# Substitutions in a minibinder for a tRNA-specific adenosine deaminase

The target is the tRNA-specific adenosine deaminase of Sutterella sp. AM11-39.

Target sequence: MSTDPELDRRLMQEALRMAKLAYDNDEVPVGAVIAMDGNIVAAAMNEVVTRHDPTAHAEMLVIRKAAAMLGNERLNGATLYVTLEPCPMCAAACSLARLARVVWGADDPDCGGMRGAIDVAAKAHLNHRPEMTPGVRRAECEKILQDFFKAKRKKAQA

Starting binder sequence: MRLLMIDGFLVVLNEGLNPELVQMMIYDKDGNVRYADPVPRKEAEEIARAQVEKVKKRLARRAQ

Predicted structure:
Amino acid sequence: MSTDPELDRRLMQEALRMAKLAYDNDEVPVGAVIAMDGNIVAAAMNEVVTRHDPTAHAEMLVIRKAAAMLGNERLNGATLYVTLEPCPMCAAACSLARLARVVWGADDPDCGGMRGAIDVAAKAHLNHRPEMTPGVRRAECEKILQDFFKAKRKKAQA
Amino acid sequence: MRLLMIDGFLVVLNEGLNPELVQMMIYDKDGNVRYADPVPRKEAEEIARAQVEKVKKRLARRAQ
Repeated sequence: MSTDPELDRRLMQEALRMAKLAYDNDEVPVGAVIAMDGNIVAAAMNEVVTRHDPTAHAEMLVIRKAAAMLGNERLNGATLYVTLEPCPMCAAACSLARLARVVWGADDPDCGGMRGAIDVAAKAHLNHRPEMTPGVRRAECEKILQDFFKAKRKKAQA
Repeated sequence: MRLLMIDGFLVVLNEGLNPELVQMMIYDKDGNVRYADPVPRKEAEEIARAQVEKVKKRLARRAQ
């Protein structure tokens, strides 16, 4: 398996565009795309507030969309690009979906499920562990989150 | 991959292995994503036009 850093940066840019849409909808600005052979087959953003669903993370929604687009619950050969390291729930979902690779921008050392707080696939002995590529467009992925929570603090003070 | 331009919005229709669906992305004139969902292939152009109209109305309200 070969990786193409320029392709990874282009696809993460699309995940960032989804995160910006989440930001504009007053959602925690996490965005995700799933690609097969370099082509986007699904895109989603965080919709926890919009759907009143605590599990409606960008990763969960984009996996469901990709499964529909591929006609298969197994997403072998597909790569997930997400702006923030998947939480434990989404990390397990990535293994269940049999994603070939998970690429993320910002690390989550406190709550991350790929490696930050826990390596869920390893601890739970899941039968599939995606390849991991951290830190693609890290600064931009961190900034949109920082800007969002800074804006939230200002609203809470007003 | 199929591209449409509707009223200055770029519509991208990406294919998967399910022949009945396409992944639709709609970008505004500034390159911001305004729509991203799977849609039925046979209805894709109709849905794209309807979504562009909704986005145009939403953006017009924000400009006021």

Every structure and every effect on binding described here is computed, not measured.

1. After the substitutions M25F+A36V+R62E, how well is the binder predicted to bind? Far less well than the starting design, which remains the baseline. In that design, two strand residues make nonpolar contacts: Met25 lies against the target's Ala43, and Ala36 against its Met18. The binder's helical Arg62 only grazes target Asp24 and Asn25. The mutant cannot be placed reliably on the target. Bulkier strand side chains may crowd the interface, but their effect cannot be separated from that of the charge reversal.

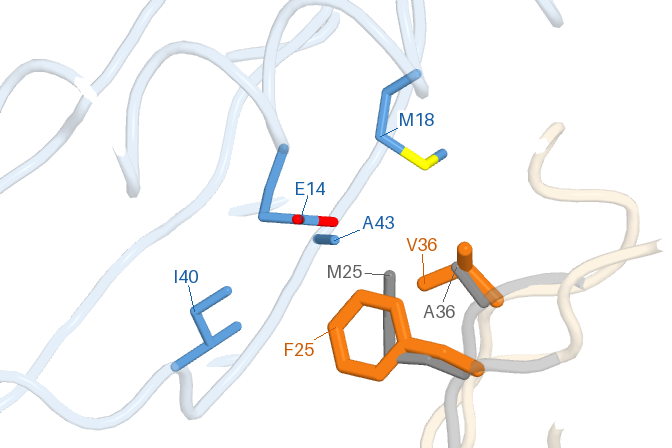
Binder substitutions A36V and M25F, with old side chains in gray, new ones in orange, and target Glu14, Met18, Ile40 and Ala43 in blue. Here and below, any dashes link polar atoms that lie close in one sampled model; a bond that most other predictions lack is treated as absent in the text.

2. Which bin does L17E+N32S+D37E belong in: stronger binder, weaker binder or no change? Weaker binder, by a large predicted margin, so the baseline stands. The binder's loop residue Leu17 rests on target Leu70 and shares a backbone hydrogen bond with target Met69. Binder Asn32, in another loop, hydrogen-bonds to target Lys20, and the strand residue Asp37 forms a salt bridge with target Lys65. No dependable complex emerges for the mutant. Placing a charge beside a leucine could be costly, as could changing the reach of either polar side chain.

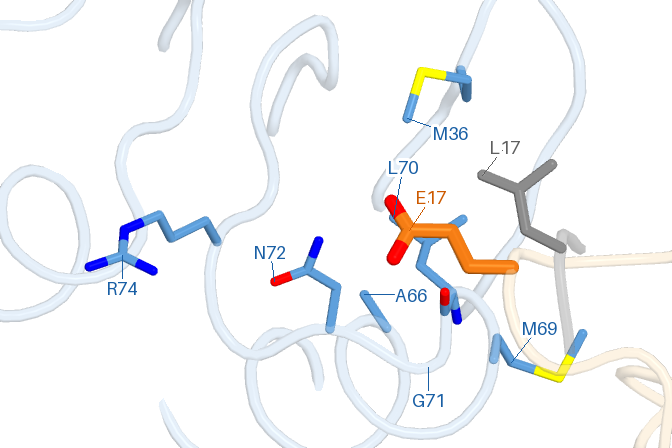
L17E, overlaid on the earlier design's pose, with target Met69, Leu70 and their neighbors.

3. Does A36Q raise, lower or preserve binding to the target? It is predicted to lower binding sharply, and is dropped. The binder's Ala36 sets its methyl group against target Met18 while its backbone hydrogen-bonds to target Lys65. With glutamine, the binding geometry becomes uncertain. The likely inference is that this strand runs too close to the target to accommodate a long, polar side chain.

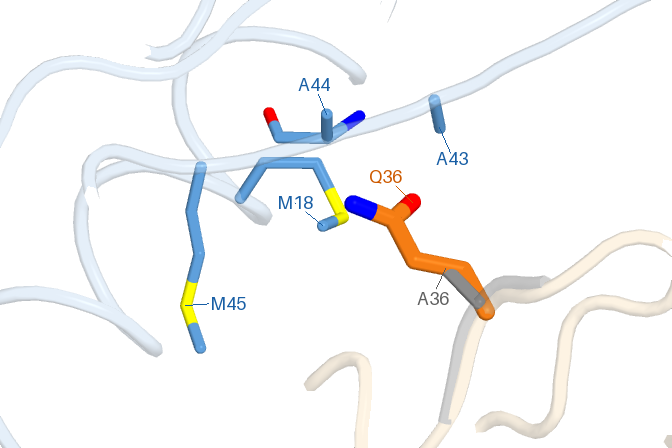
A36Q, overlaid on the earlier design's pose, with target Met18, Ala43, Ala44 and Met45.

4. Is the L21M mutant predicted to bind less well than the baseline? Yes, much weaker binding is predicted, and leucine stays. From a binder strand, Leu21 leans on Ala68 in a target helix. Methionine is also nonpolar and similar in size, yet the mutant has no trustworthy placement. Leucine's branched shape may matter, but the contacts do not explain so large a loss.

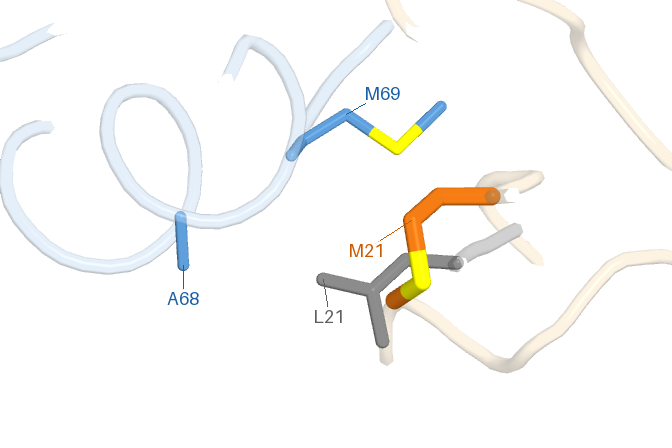
L21M beside target Ala68 and Met69.

5. Does V33I+R34W+D37R gain or lose affinity relative to the baseline? It loses a great deal of predicted affinity and is set aside. The binder's loop residue Val33 nestles against target Arg17 and Met18. On the following strand, Arg34 skims target Leu21 and Asp24, and Asp37 pairs with target Lys65. The mutant's contacts cannot be read with confidence. Arginine at position 37 would plausibly repel the lysine, though the added bulk at 33 and 34 could also contribute.

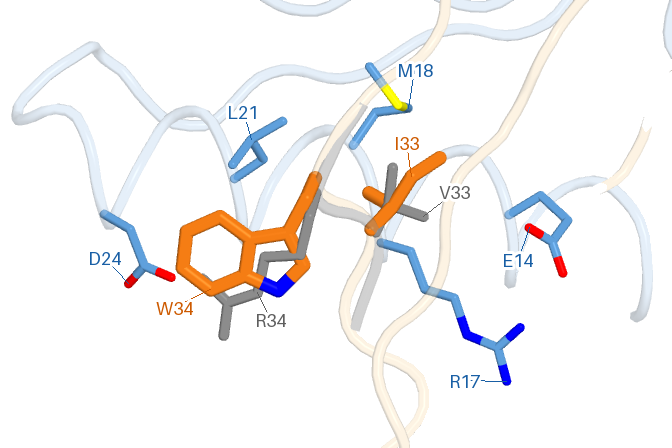
V33I and R34W, overlaid on the earlier design's pose, with target Arg17, Met18, Leu21 and Asp24.

6. How well is the binder expected to bind after N14M+N18S? Much less well than before, so both asparagines remain. Binder Asn14, on a strand, hydrogen-bonds to the backbone of target Ile40. Binder Asn18, in a loop, bonds to the backbone of target Ala68, and meets target Met69 through both packing and a backbone hydrogen bond. The mutant settles into no clear arrangement. Methionine lacks the amide and serine has less reach, so either substitution could break a link to the target's main chain.

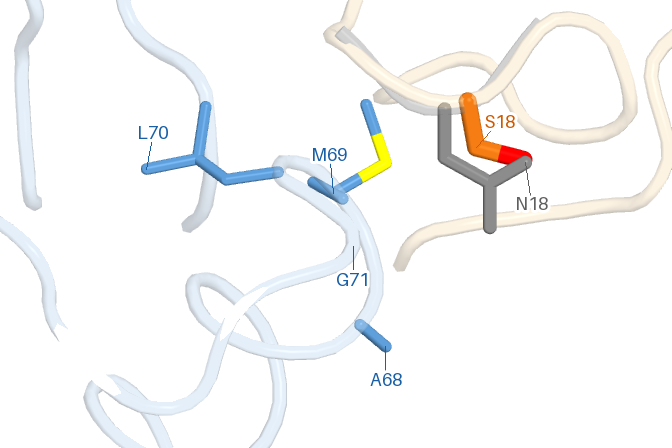
N18S, overlaid on the earlier design's pose, with target Ala68, Met69, Leu70 and Gly71.

7. Should L17G+Q23M be classed as stronger, weaker or unchanged? Far stronger, as modelled, and it becomes the baseline. Binder Gln23, on a strand, lies against the target's nonpolar Val41, Ala42 and Met69. Methionine keeps those contacts and also reaches target Ala43. Binder Gly17 gives up the contact with target Leu70 but retains the backbone bond to Met69, while binder Arg34 gains a salt bridge with target Asp24. Replacing a polar amide in a hydrophobic patch is an appealing explanation, although neither substitution is tested alone.

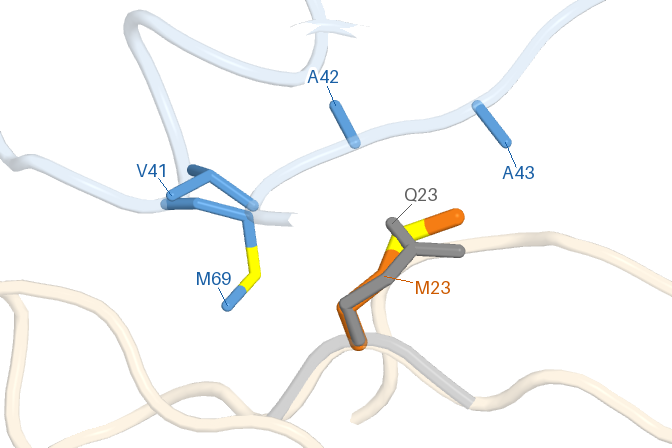
Q23M among target Val41, Ala42, Ala43 and Met69.

8. Is binding raised, lowered or preserved by N18W? Computed binding is greatly lowered, leaving the baseline as it is. The binder's Asn18 fits against target Ala68 and Met69 near the end of a helix, where backbone groups are often free to accept hydrogen bonds. The tryptophan mutant yields no credible complex. A large ring probably cannot reproduce the compact amide's bonding geometry, a reading also consistent with the earlier mutant containing N18S.

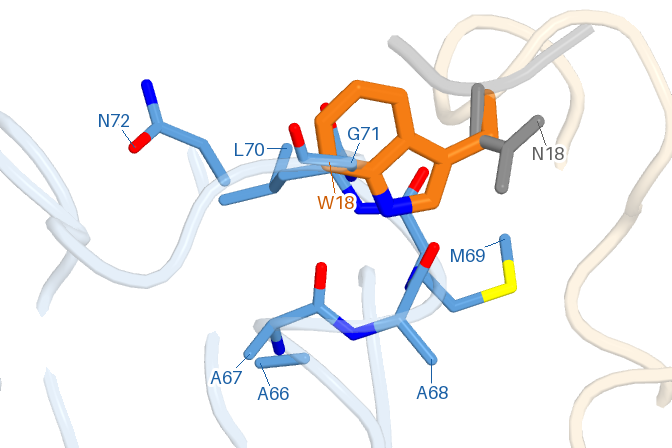
N18W, overlaid on the earlier design's pose, with target residues Ala66 through Asn72.

9. Should Y27R+R34G be expected to bind less well than the baseline? Yes, weaker binding is predicted, and neither substitution is kept. The binder's strand residue Tyr27 hydrogen-bonds to target Glu14 and lies against target Arg17. Arginine makes a salt bridge with Glu14 but brings its positive charge close to Arg17, which may cancel the benefit. Binder Gly34 loses the salt bridge with target Asp24 and only brushes target Leu21, while binder Arg62 takes over the pairing with Asp24. Glycine may also loosen its strand, so the cause remains open.

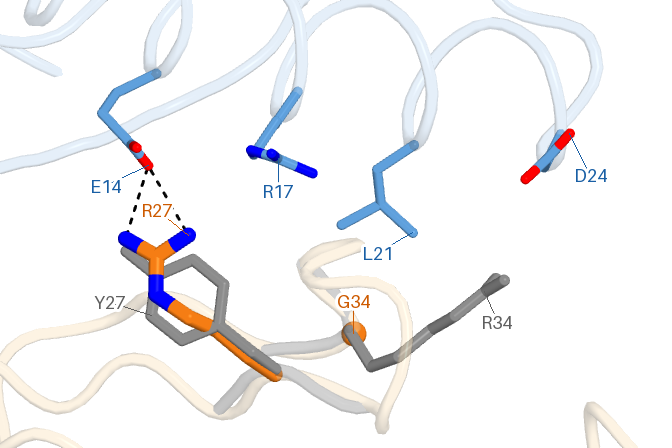
Y27R and R34G with target Glu14, Arg17, Leu21 and Asp24.

10. With G17F+M23T+N32D in place, how well is the binder predicted to bind? Far less well, and the baseline holds. Binder Gly17 bonds to the backbone of target Met69, binder Met23 spans the patch from target Val41 to Ala43, and binder Asn32 now rests against target Lys20. The mutant's position on the target is unresolved. Threonine may be too short for the patch, or phenylalanine may disturb the loop. Any attraction between the new aspartate and Lys20 apparently fails to compensate.

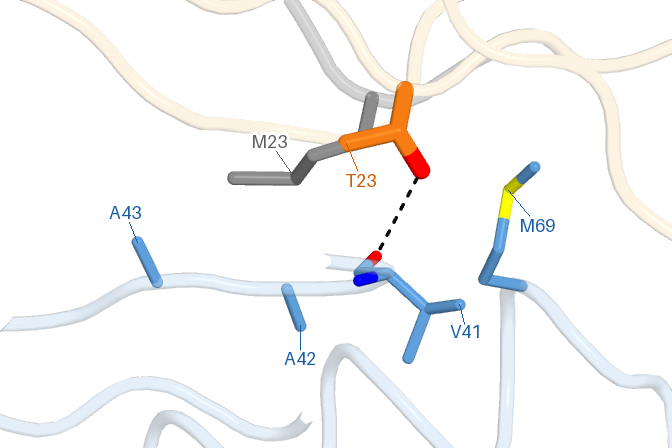
M23T with target Val41, Ala42, Ala43 and Met69.

11. Where does N14S+N32H+D37V fall: stronger binder, weaker binder or no change? It is predicted to be a much weaker binder and is discarded. The baseline's Asn14, Asn32 and Asp37 engage the target's Ile40 backbone, Lys20 and Lys65, respectively, and no reliable structure shows what replaces these contacts. Valine cannot form the salt bridge, and serine may fall short of the backbone. Positions 14, 32 and 37 have each appeared in earlier losses, but always alongside other substitutions.

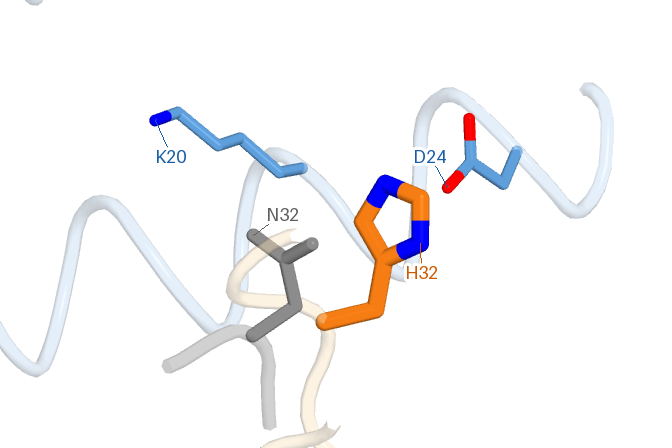
N32H near target Lys20 and Asp24.

12. Does L21K+P38T raise binding, lower it or leave it intact? It lowers modelled binding substantially, so the baseline is retained. Binder Leu21 now touches target Ala68 and Met69, whereas lysine keeps only Ala68. The binder's strand residue Pro38 touches target Lys65 and Met69, whereas threonine keeps only Met69. The hydrogen bond from binder Ala36's backbone to target Lys65 also disappears. Together, the more polar side chains seem to loosen the fit along this target helix.

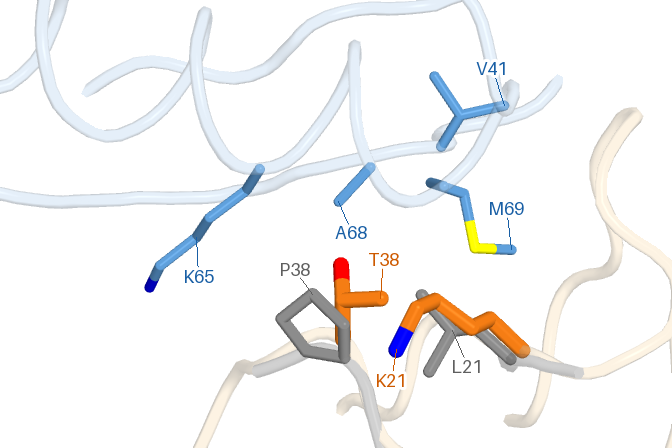
P38T and L21K with target Val41, Lys65, Ala68 and Met69.

13. Does the G16A mutant gain or lose affinity compared with the baseline? It gains predicted affinity and becomes the new baseline. The binder's loop residue Gly16 makes only glancing contact with target Met69 and Leu70, while alanine sits against Met69. Its methyl group probably fills a small space beside a hydrophobic side chain that the binder already partly surrounds.

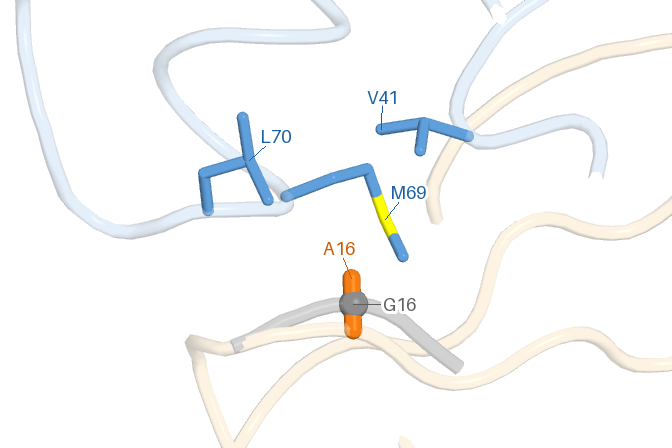
G16A beside target Val41, Met69 and Leu70.

14. Is weaker binding predicted for A16L than for the baseline? Yes, far weaker binding is predicted, and alanine is kept. Binder Ala16 has a defined contact with target Met69, but the leucine mutant finds no convincing fit. The series of glycine, alanine and leucine suggests room for a methyl group but not for a large, branched side chain.

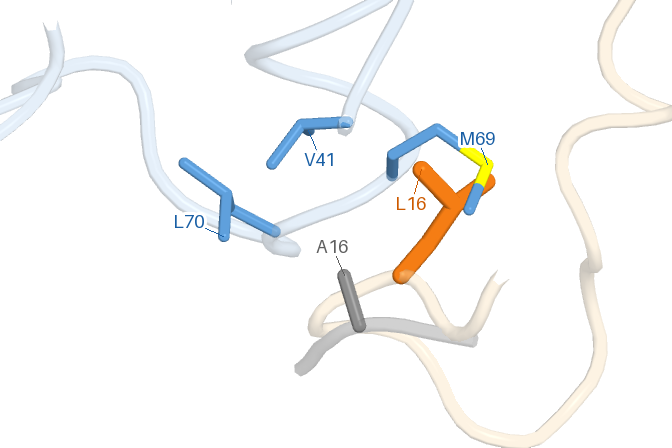
A16L, overlaid on the earlier design's pose, with target Val41, Met69 and Leu70.

15. Is affinity gained or lost with G17T+M23Q? Much of the computed affinity is lost, and the baseline carries on. Binder position 23 returns to a polar amide where methionine covers target Val41, Ala42, Ala43 and Met69. Threonine, which branches close to the backbone, may strain the loop where binder Gly17 bonds to target Met69. The mutant has no well-defined binding mode. Since the starting design has one with Gln23, that reversion may not be the whole explanation.

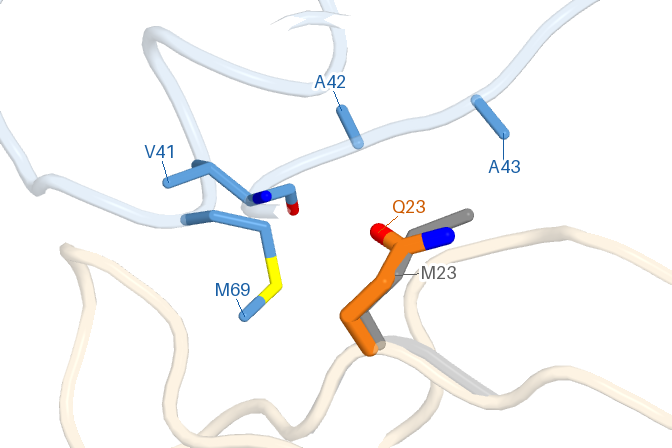
M23Q, overlaid on the earlier design's pose, with target Val41, Ala42, Ala43 and Met69.

16. After L3K+G31D+R34Q, how well is the binder expected to bind? Better than before, and all three substitutions are carried forward. Binder position 3, on a strand, has no lasting target contact as either leucine or lysine. In a binder loop, Asp31 keeps the backbone hydrogen bond that glycine makes to target Arg17. Binder Gln34 gives up the salt bridge with target Asp24 and merely grazes target Leu21. These contacts do not explain the gain. A negative charge near Arg17 might help, but no salt bridge appears there.

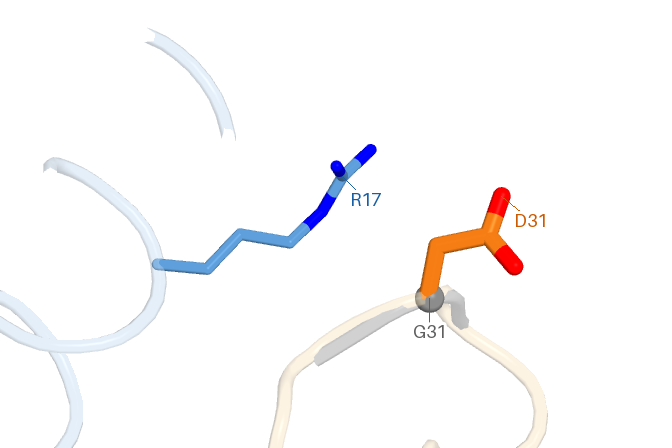
G31D beside target Arg17.

The best design overall carries L3K+G16A+L17G+Q23M+G31D+R34Q. It has a confidently modelled interface and is predicted to bind far better than the starting design.

Final binder sequence: MRKLMIDGFLVVLNEAGNPELVMMMIYDKDDNVQYADPVPRKEAEEIARAQVEKVKKRLARRAQ

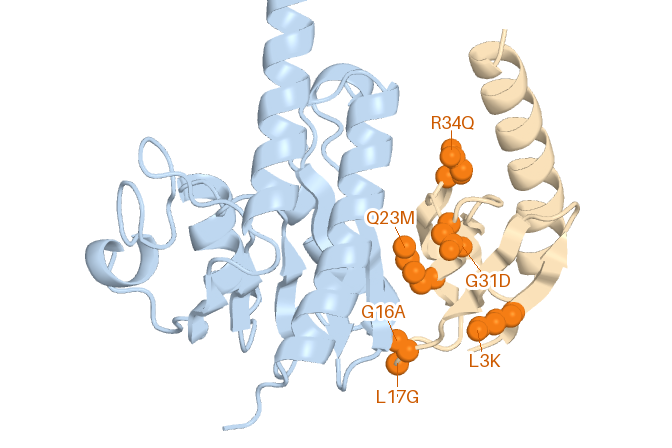
The whole final complex, with the target in pale blue, the binder in pale orange, and side chains that differ from the start as orange spheres.

The predictions favor a closely fitted, mostly nonpolar surface around the target's Met69 and its strand from Val41 to Ala43. On the binder, that means a small alanine at 16, leucine at 21 and methionine at 23, supported by Met25 and Pro38. The evidence for Met23 always comes together with Gly17. Against target Met18, the favored binder presents the compact Val33 and Ala36.

Around this surface, the predictions favor keeping the binder's polar contacts: Asn14 and Asn18 to the target backbone, Tyr27 to target Glu14, and Asp37 to target Lys65. Of these, only Asn18 is tested alone. The final binder also bonds to target Arg17 through the backbone of Asp31, meets target Lys20 with Asn32, and hydrogen-bonds to the target's Asp24 backbone and Asn25 with Arg62. A salt bridge from binder position 34 appears dispensable.

The predictions most directly disfavor leucine at binder position 16, tryptophan at 18, glutamine at 36 and even the conservative methionine at 21. With less certainty, they also argue against polar side chains at 23 and positive charges facing the target's Arg17 or Lys65.